# Designing a minibinder for an Erysipelotrichales transcriptional repressor

The surface that the binder covers on this transcriptional repressor from Erysipelotrichales is mostly helical, with arginines, small polar residues and a tyrosine among its features. The binder is a 65-residue miniprotein that lays two helices against it. All structures and binding outcomes here are computed predictions, with no measurements behind them.

Target sequence: MAVKIRQSKQRDAILAILRQSTAHPTAEDVYKQAREELPDISLGTVYRNLNFLADHNLIRRVKTKDNTVHFDGNMTPHYHFVCENCGQIYDIFPTTDATAKLISEVEMTGHKVHYSSINFVGLCAECANTLEVQEHELKEH

Starting binder: MEIEEVEIIVKILEKIDYFLDDLLDEMEDNGLKGTEEYKRIKKIFEIIDKAYVEAFRLLEKLRNQ

Structure prediction before any mutation:
């Protein structure tokens, strides 16, 4: 059976984009980047490979306020903060001690934890400050 | 229209998209990239690829309602 080198290169390129990115790109962002190396790649191929990678736990899906799906190639233990106003996604790296305590509490009941995920939702520091300044200016006038 | 029905459409289109992409790969490996058959298959792939993306976007919209 012949080796399917093109499809392997397509998937590897997509995975490399995600592993090197901290921007949590959308499928369209990945497509734009992938075309720089693979000019003939189609958008549907990017979607299909992103879904394959996420379904096999090689990358993570992160949703924003408008439920747009973003992707995260960093599989080290961490969580996310999602800003409801601007949609920016931030990586949150808890201390090893905090993570171990949460997992220990779950496992004390007899469960075995293979994976955990937490998404914090609210206003990022920039958006919170901007809204405070706007509210202050309106009230002063 | 039910979300399950759209999921089925997406899954079928995804399989067709994959098979056409794979067929184009095989034709290229066999030196057929310049043939009329290749050109026709590539046009079909481009149509299916767009349909797949549209179906998936519809599915995501429905899941967010």
């Amino acid at each position: 059976m012949a080796v399917k080198i093109r499809q392997s290169k397509q998937r590897d390129a997509i995975l490399a984009i995600l592993r090197q990115s901290t921007a949590h790109p959308t499928a369209e962002d990945v497509y734009k980047q992938a075309r720089e190396e693979l000019p003939d790649i189609s958008l549907g191929t990017v979607y299909r490979n992103l879904n394959f990678l996420a379904d096999h736990n090689l990358i993570r899906r992160v949703k924003t306020k408008d439920n747009t799906v973003h992707f995260d190639g960093n599989m080290t233990p961490h969580y996310h903060f999602v800003c409801e106003n601007c949609g920016q996604i931030y990586d949150i790296f808890p201390t090893t001690d905090a993570t171990a305590k949460l997992i220990s509490e779950v496992e004390m009941t007899g469960h075995k934890v293979h994976y955990s995920s937490i998404n914090f939702v609210g206003l990022c520091a920039e958006c919170a400050n901007t809204l405070e300044v706007q509210e202050h200016e309106l009230k002063e006038h | 229209m039910e979300i399950e029905e759209v999921e089925i459409i997406v899954k079928i289109l995804e399989k067709i998209d994959y098979f056409l992409d794979d067929l184009l790969d095989e034709m290229e490996d066999n030196g057929l990239k310049g043939t009329e058959e290749y050109k026709r298959i590539k046009k079909i792939f481009e149509i299916i690829d767009k349909a797949y993306v549209e179906a998936f976007r519809l599915l995501e919209k429905l899941r967010n309602q």

Mutations are always in the binder. Each mutant is built on, and compared with, the best design so far, called the reference.

## Helix 1 and the target's arginines

Does Y18E/D25W/F56I/N64S help or hurt? Binder Tyr18 rests on target Gln7 and Arg48, Asp25 on target Arg6, and Phe56 on target Tyr47 and Asn51. Binder Asn64 hydrogen-bonds to the backbone of target Asn67.

Prediction: It helps, and becomes the reference. Trp25 spreads over target Ala2, Val3 and Arg6, while Glu18, Ile56 and Ser64 touch target Arg48, Tyr47 and Asn67 respectively. The broad indole ring plausibly buries more surface, but no single mutation can be credited.

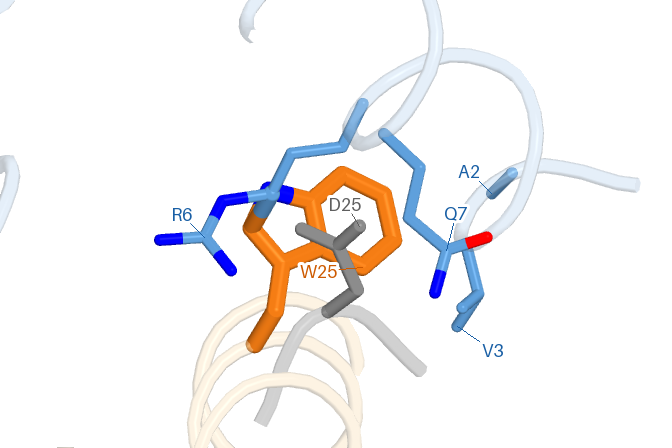
D25W beside target Ala2, Val3, Arg6 and Gln7, with the old side chain gray, the new one orange and target residues blue. Only one of the repeated predictions is pictured each time, with dashes for its possible hydrogen bonds; some don't hold up in repeat predictions, and the text doesn't count them.

How does D17L change binding? Binder Asp17 forms a salt bridge with target Arg48.

Prediction: It erodes binding. Leu17 merely leans on that arginine, and binder Glu18, Asp21 and Asp22 also lose contacts. The charged guanidinium group probably prefers a polar partner here.

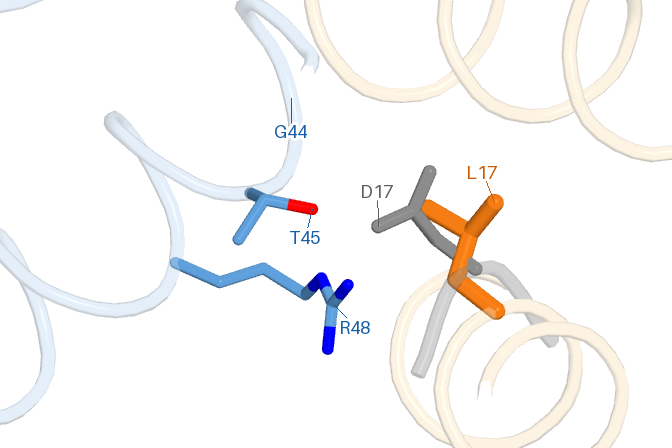
D17L with target Gly44, Thr45 and Arg48.

What does D21E do to the interaction? Binder Asp21 pairs with target Arg6 and Arg48 and hydrogen-bonds to target Thr45.

Prediction: It tightens the interaction and is carried forward. Glu21 keeps target Arg48 and Thr45 and reaches Gln10, leaving Arg6 to pair with binder Asp29. Binder Trp25 now also covers target Gln7 and Gln10. The extra methylene seems to place the carboxylate better within this polar cluster.

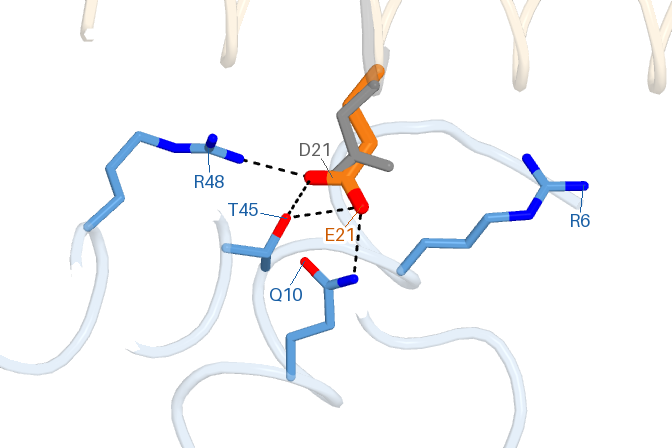
D21E with target Arg6, Gln10, Thr45 and Arg48.

How should K15G rank against the reference? Binder Lys15 has no persistent contact with the target.

Prediction: About level, so the reference keeps its lysine. Gly15 makes no lasting contact either, which likely explains the indifference, although glycine generally destabilizes helices.

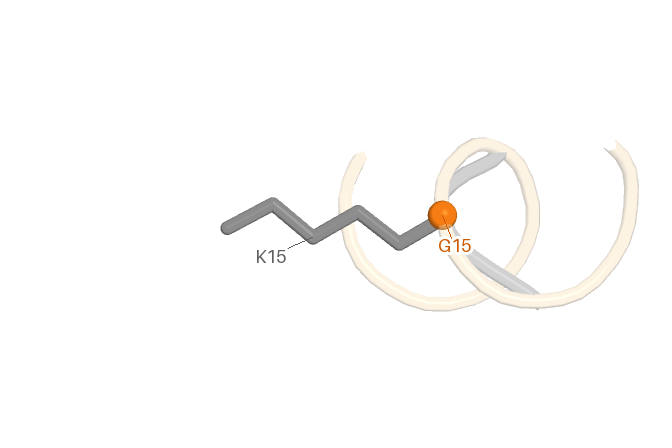
K15G, with no target residue near enough to draw.

## Around target Gly44 and Tyr47

Does E26N/V53L/I56N help or hurt? Binder Glu26 grazes target Val3, Val53 sits against target Leu43 and Tyr47, and Ile56 touches the same tyrosine.

Prediction: It hurts. Asn26 remains marginal, Leu53 adds contact with target Gly44, and Asn56 hydrogen-bonds to target Asn51. These gains do not explain the decline; a polar residue beside the tyrosine ring may be a poor trade.

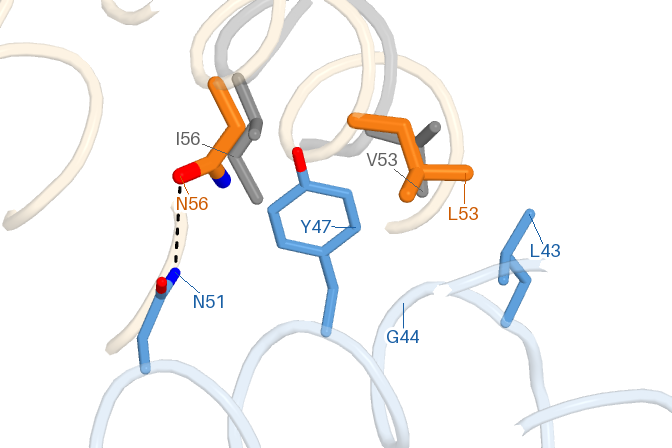
V53L/I56N with target Leu43, Gly44, Tyr47 and Asn51.

How does D17H/Y52L/I56V change binding? Binder Asp17 pairs with target Arg48, Tyr52 lies on target Gly44 and Arg48, and Ile56 meets target Tyr47.

Prediction: It boosts binding, and this mutant becomes the reference. His17 hydrogen-bonds to target Arg48 while covering Gly44 and Thr45. Leu52 stays on target Gly44 and Val56 on target Tyr47. Binder Glu14 and Glu21 gain hydrogen bonds to target Asn51 and Gln7 respectively. Smaller side chains on helix 2 may make room for the histidine, though the mutations are not tested separately.

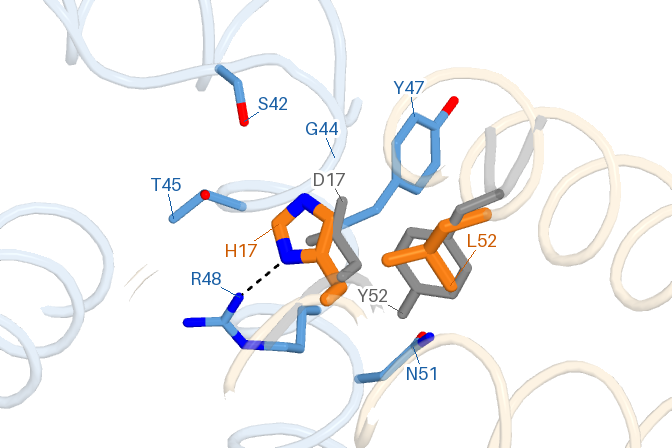
D17H/Y52L with target Gly44, Thr45, Tyr47 and Arg48.

What does V10D/E14K/D49E do to the interaction? Binder Val10 brushes target Asn51, and Glu14 contacts target Arg48 and Asn51. Binder Asp49 hydrogen-bonds to target Ser42 and the Gly44 backbone.

Prediction: It loosens the interaction greatly, leaving no reliable docked arrangement. Lys14 would bring positive charge near target Arg48, and Glu49 might overshoot its partners, but the cause is unresolved.

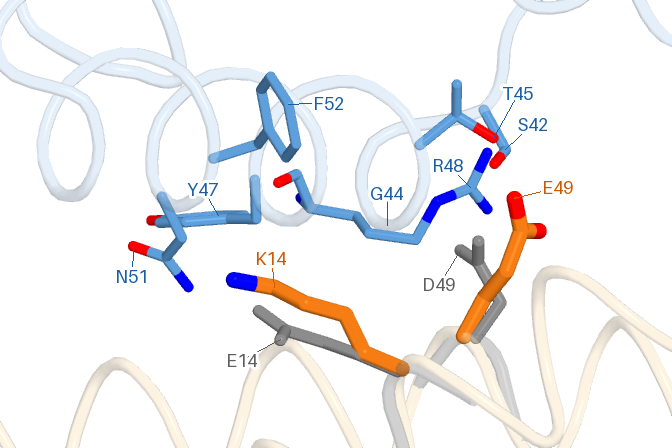
E14K/D49E overlaid on the reference pose, with target Ser42, Gly44, Arg48 and Asn51.

How should E14T/H17K/E21K/W25Y rank against the reference? Binder Glu14, His17 and Glu21 all touch target Arg48, while Trp25 covers target Val3, Arg6, Gln7 and Gln10.

Prediction: Far below it, and the binder's placement becomes uncertain. Removing acids and adding lysines around the target's arginine probably turns attraction into repulsion. The effect of Tyr25 cannot be separated out.

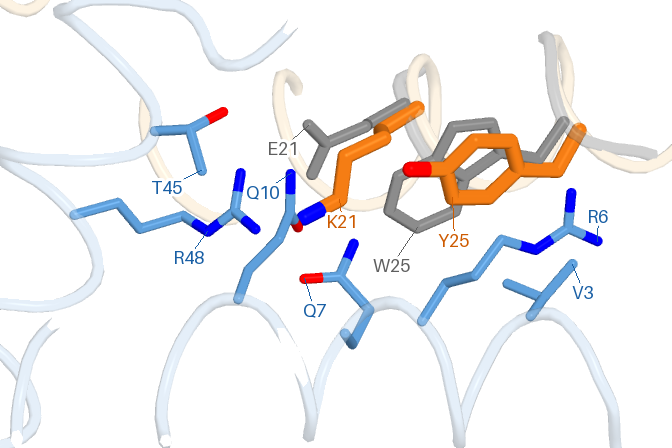
E21K/W25Y overlaid on the reference pose, with target Arg6, Gln7, Gln10 and Arg48.

Does V53A help or hurt? Binder Val53 nestles against target Leu43 and Tyr47.

Prediction: It hurts. Ala53 touches the same residues, but a lone methyl group presumably fills this hydrophobic spot less well. Binder Glu21 also loses its bond to target Gln7.

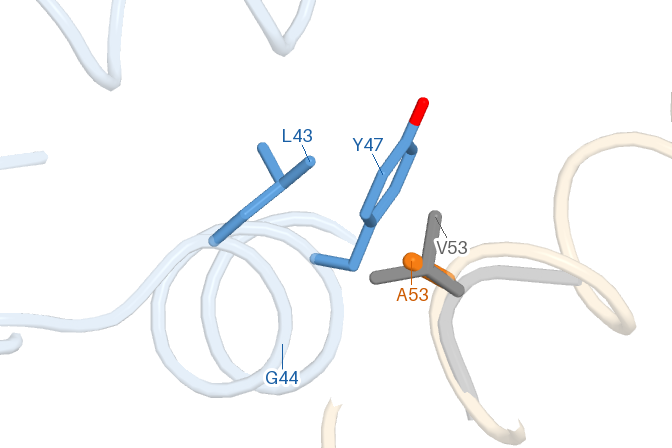
V53A with target Leu43, Gly44 and Tyr47.

How does H17Y/E18F/F45K/V56F change binding? Binder His17 and Glu18 contact target Arg48, Phe45 skims target Ser42 and Thr45, and Val56 touches target Tyr47.

Prediction: It erodes binding severely. Tyr17 bonds to target Ser42 instead of Arg48, and Lys45 makes no stable contact. Phe18 and Phe56 both press on target Arg48, while binder Glu14 and Glu21 lose hydrogen bonds. The added rings may together crowd out the polar network.

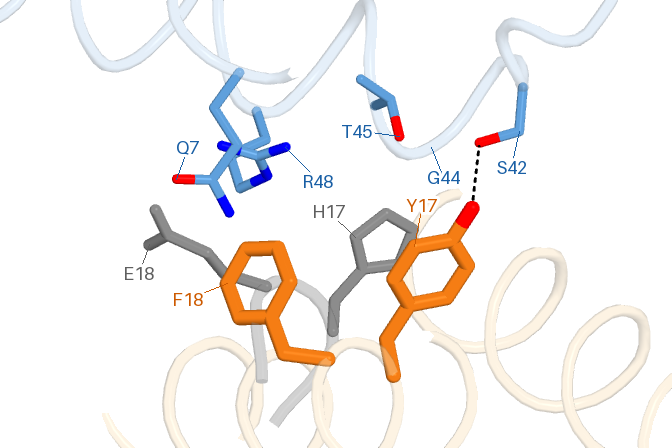
H17Y/E18F with target Gln7, Ser42 and Arg48.

What does D49S do to the interaction? Binder Asp49 accepts hydrogen bonds from target Ser42 and the Gly44 backbone.

Prediction: It loosens the interaction. Ser49 holds the backbone but loses target Ser42, and binder Glu21 lets go of target Gln7. A short hydroxyl apparently cannot span the site as a carboxylate does.

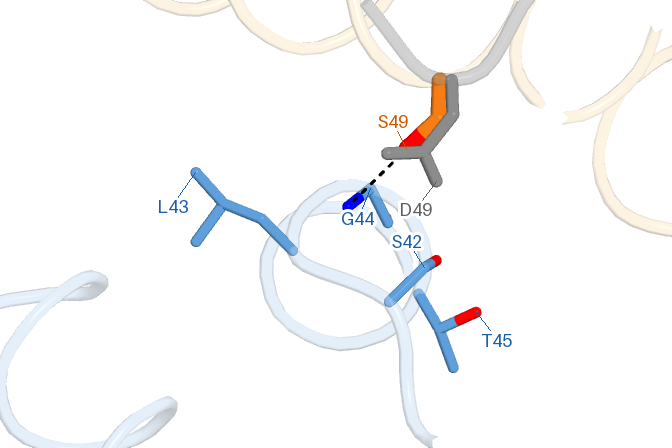
D49S with target Ser42, Leu43, Gly44 and Thr45.

How should D49L rank against the reference? It replaces the same binder aspartate, facing target Ser42 and Gly44.

Prediction: Far below it, with no trustworthy binding geometry. Leucine resembles aspartate in shape but cannot hydrogen-bond through its side chain, so it would likely leave these target groups unpartnered.

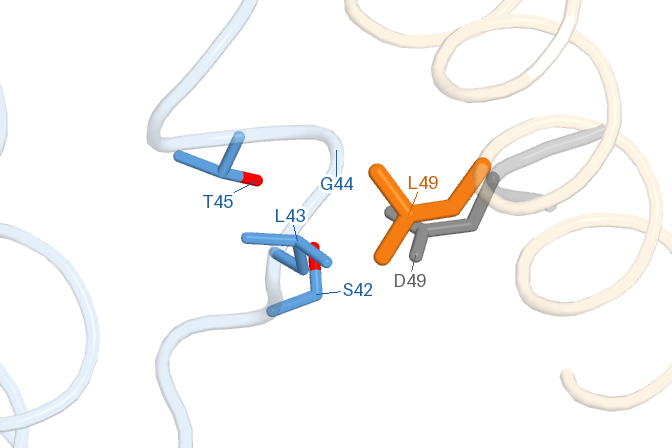
D49L overlaid on the reference pose, with target Ser42, Leu43, Gly44 and Thr45.

## The polar network and its rim

Does E21P/V53N/R57S help or hurt? Binder Glu21 links target Gln7, Gln10, Thr45 and Arg48, and Val53 meets target Leu43 and Tyr47. Binder Arg57 pairs with target Glu28 and hydrogen-bonds to Tyr47.

Prediction: It hurts badly, and no dependable complex emerges. Proline can break a helix, Asn53 puts an amide in a hydrophobic spot, and Ser57 cannot form the salt bridge. Any of these could contribute.

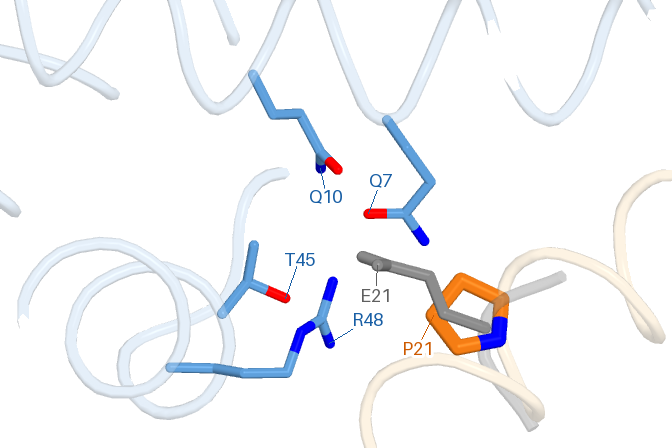
E21P overlaid on the reference pose, with target Gln7, Gln10, Thr45 and Arg48.

How does H17Q/V53L/E60Y/S64V change binding? Binder His17 lies over target Gly44 and Thr45 and bonds to Arg48; Val53 touches target Leu43 and Tyr47. Binder Glu60 rests on target Val69, and Ser64 hydrogen-bonds to target Asn67.

Prediction: It erodes binding sharply. Gln17 bonds to target Thr45 and Arg48 but no longer covers Gly44, and Val64 loses the hydrogen bond to target Asn67. Leu53 retains the valine's partners, and Tyr60 adds target Tyr47. These modest shifts do not account for so large a drop.

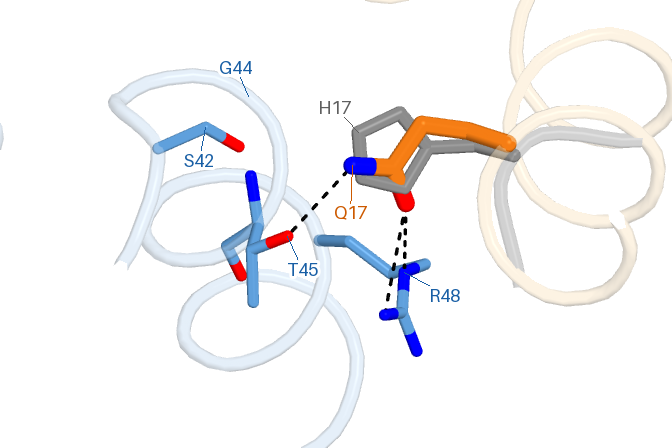
H17Q with target Ser42, Gly44, Thr45 and Arg48.

What does E18K/E21D/V56I/E60R do to the interaction? Binder Glu18 touches target Arg48, and Glu21 engages target Gln7, Gln10, Thr45 and Arg48. Binder Val56 and Glu60 rest on target Tyr47 and Val69 respectively.

Prediction: It loosens the interaction greatly. Asp21 pairs with target Arg6 and Arg48 but loses the hydrogen bonds, while binder Trp25 and Asp29 give up the contacts they gained with D21E. Ile56 stays on target Tyr47, Arg60 shifts to target Asn67, and Lys18 sits against target Arg48. Shorter reach and like-charge repulsion probably combine.

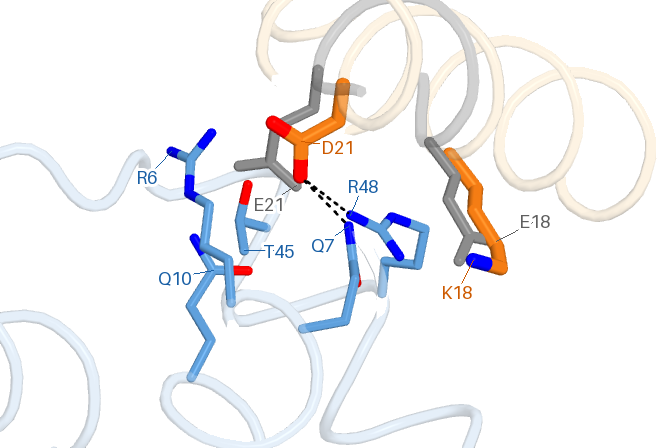
E18K/E21D with target Arg6, Gln7, Gln10, Thr45 and Arg48.

How should D29N rank against the reference? Binder Asp29 forms a salt bridge with target Arg6.

Prediction: Below it. Neutral Asn29 makes no lasting contact, and target Arg6 turns to binder Glu21. Binder Trp25 slips off target Gln7 and Gln10. The charge at position 29 seems to hold the arginine where it suits these neighbors.

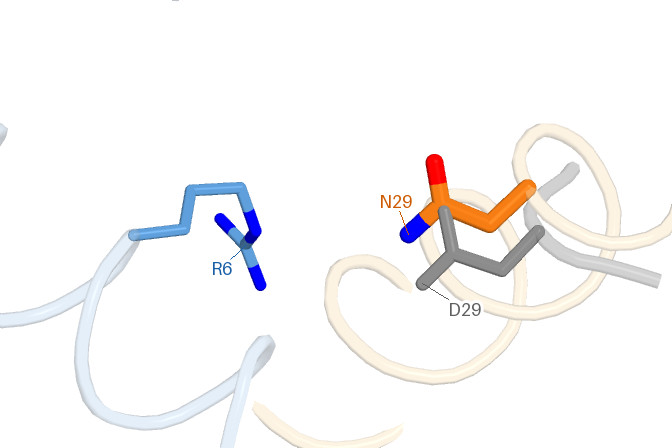
D29N with target Arg6.

## What this target wants

The best design is the reference established by D17H/Y52L/I56V. It carries D17H/Y18E/D21E/D25W/Y52L/F56V/N64S relative to the start and is predicted to bind far better, with a confidently modelled interface.

Final binder: MEIEEVEIIVKILEKIHEFLEDLLWEMEDNGLKGTEEYKRIKKIFEIIDKALVEAVRLLEKLRSQ

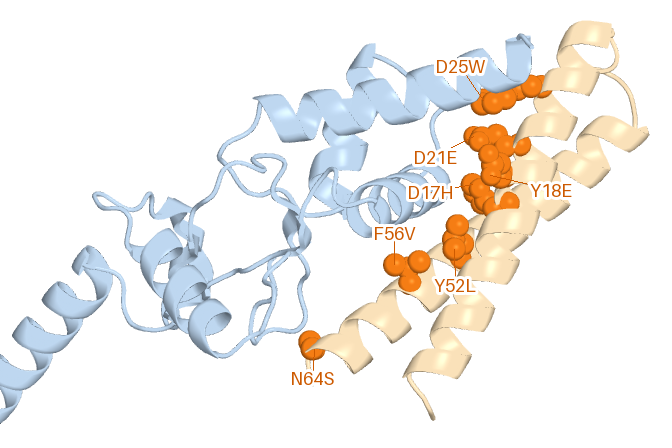
The final complex, with the target pale blue, the binder pale orange and side chains that differ from the start as orange spheres.

On binder helix 1, the predictions favor glutamate at 21, reaching target Arg48 and its polar neighbors, and aspartate at 29 for target Arg6. Position 17 appears to need a polar partner for target Arg48. Histidine there and tryptophan at 25 belong to the best design, though each arrives with other mutations.

On helix 2, they favor aspartate at 49 for target Ser42 and Gly44, and valine at 53 for target Leu43 and Tyr47. Binder Leu52, Val56 and Arg57, which pairs with target Glu28, complete this face on less direct evidence.

The predictions argue against leucine at binder position 17 or 49, shrinking Val53 and neutralizing Asp29. From combined mutants only, they also discourage lysines near target Arg48, several bulky rings around it, and proline within helix 1.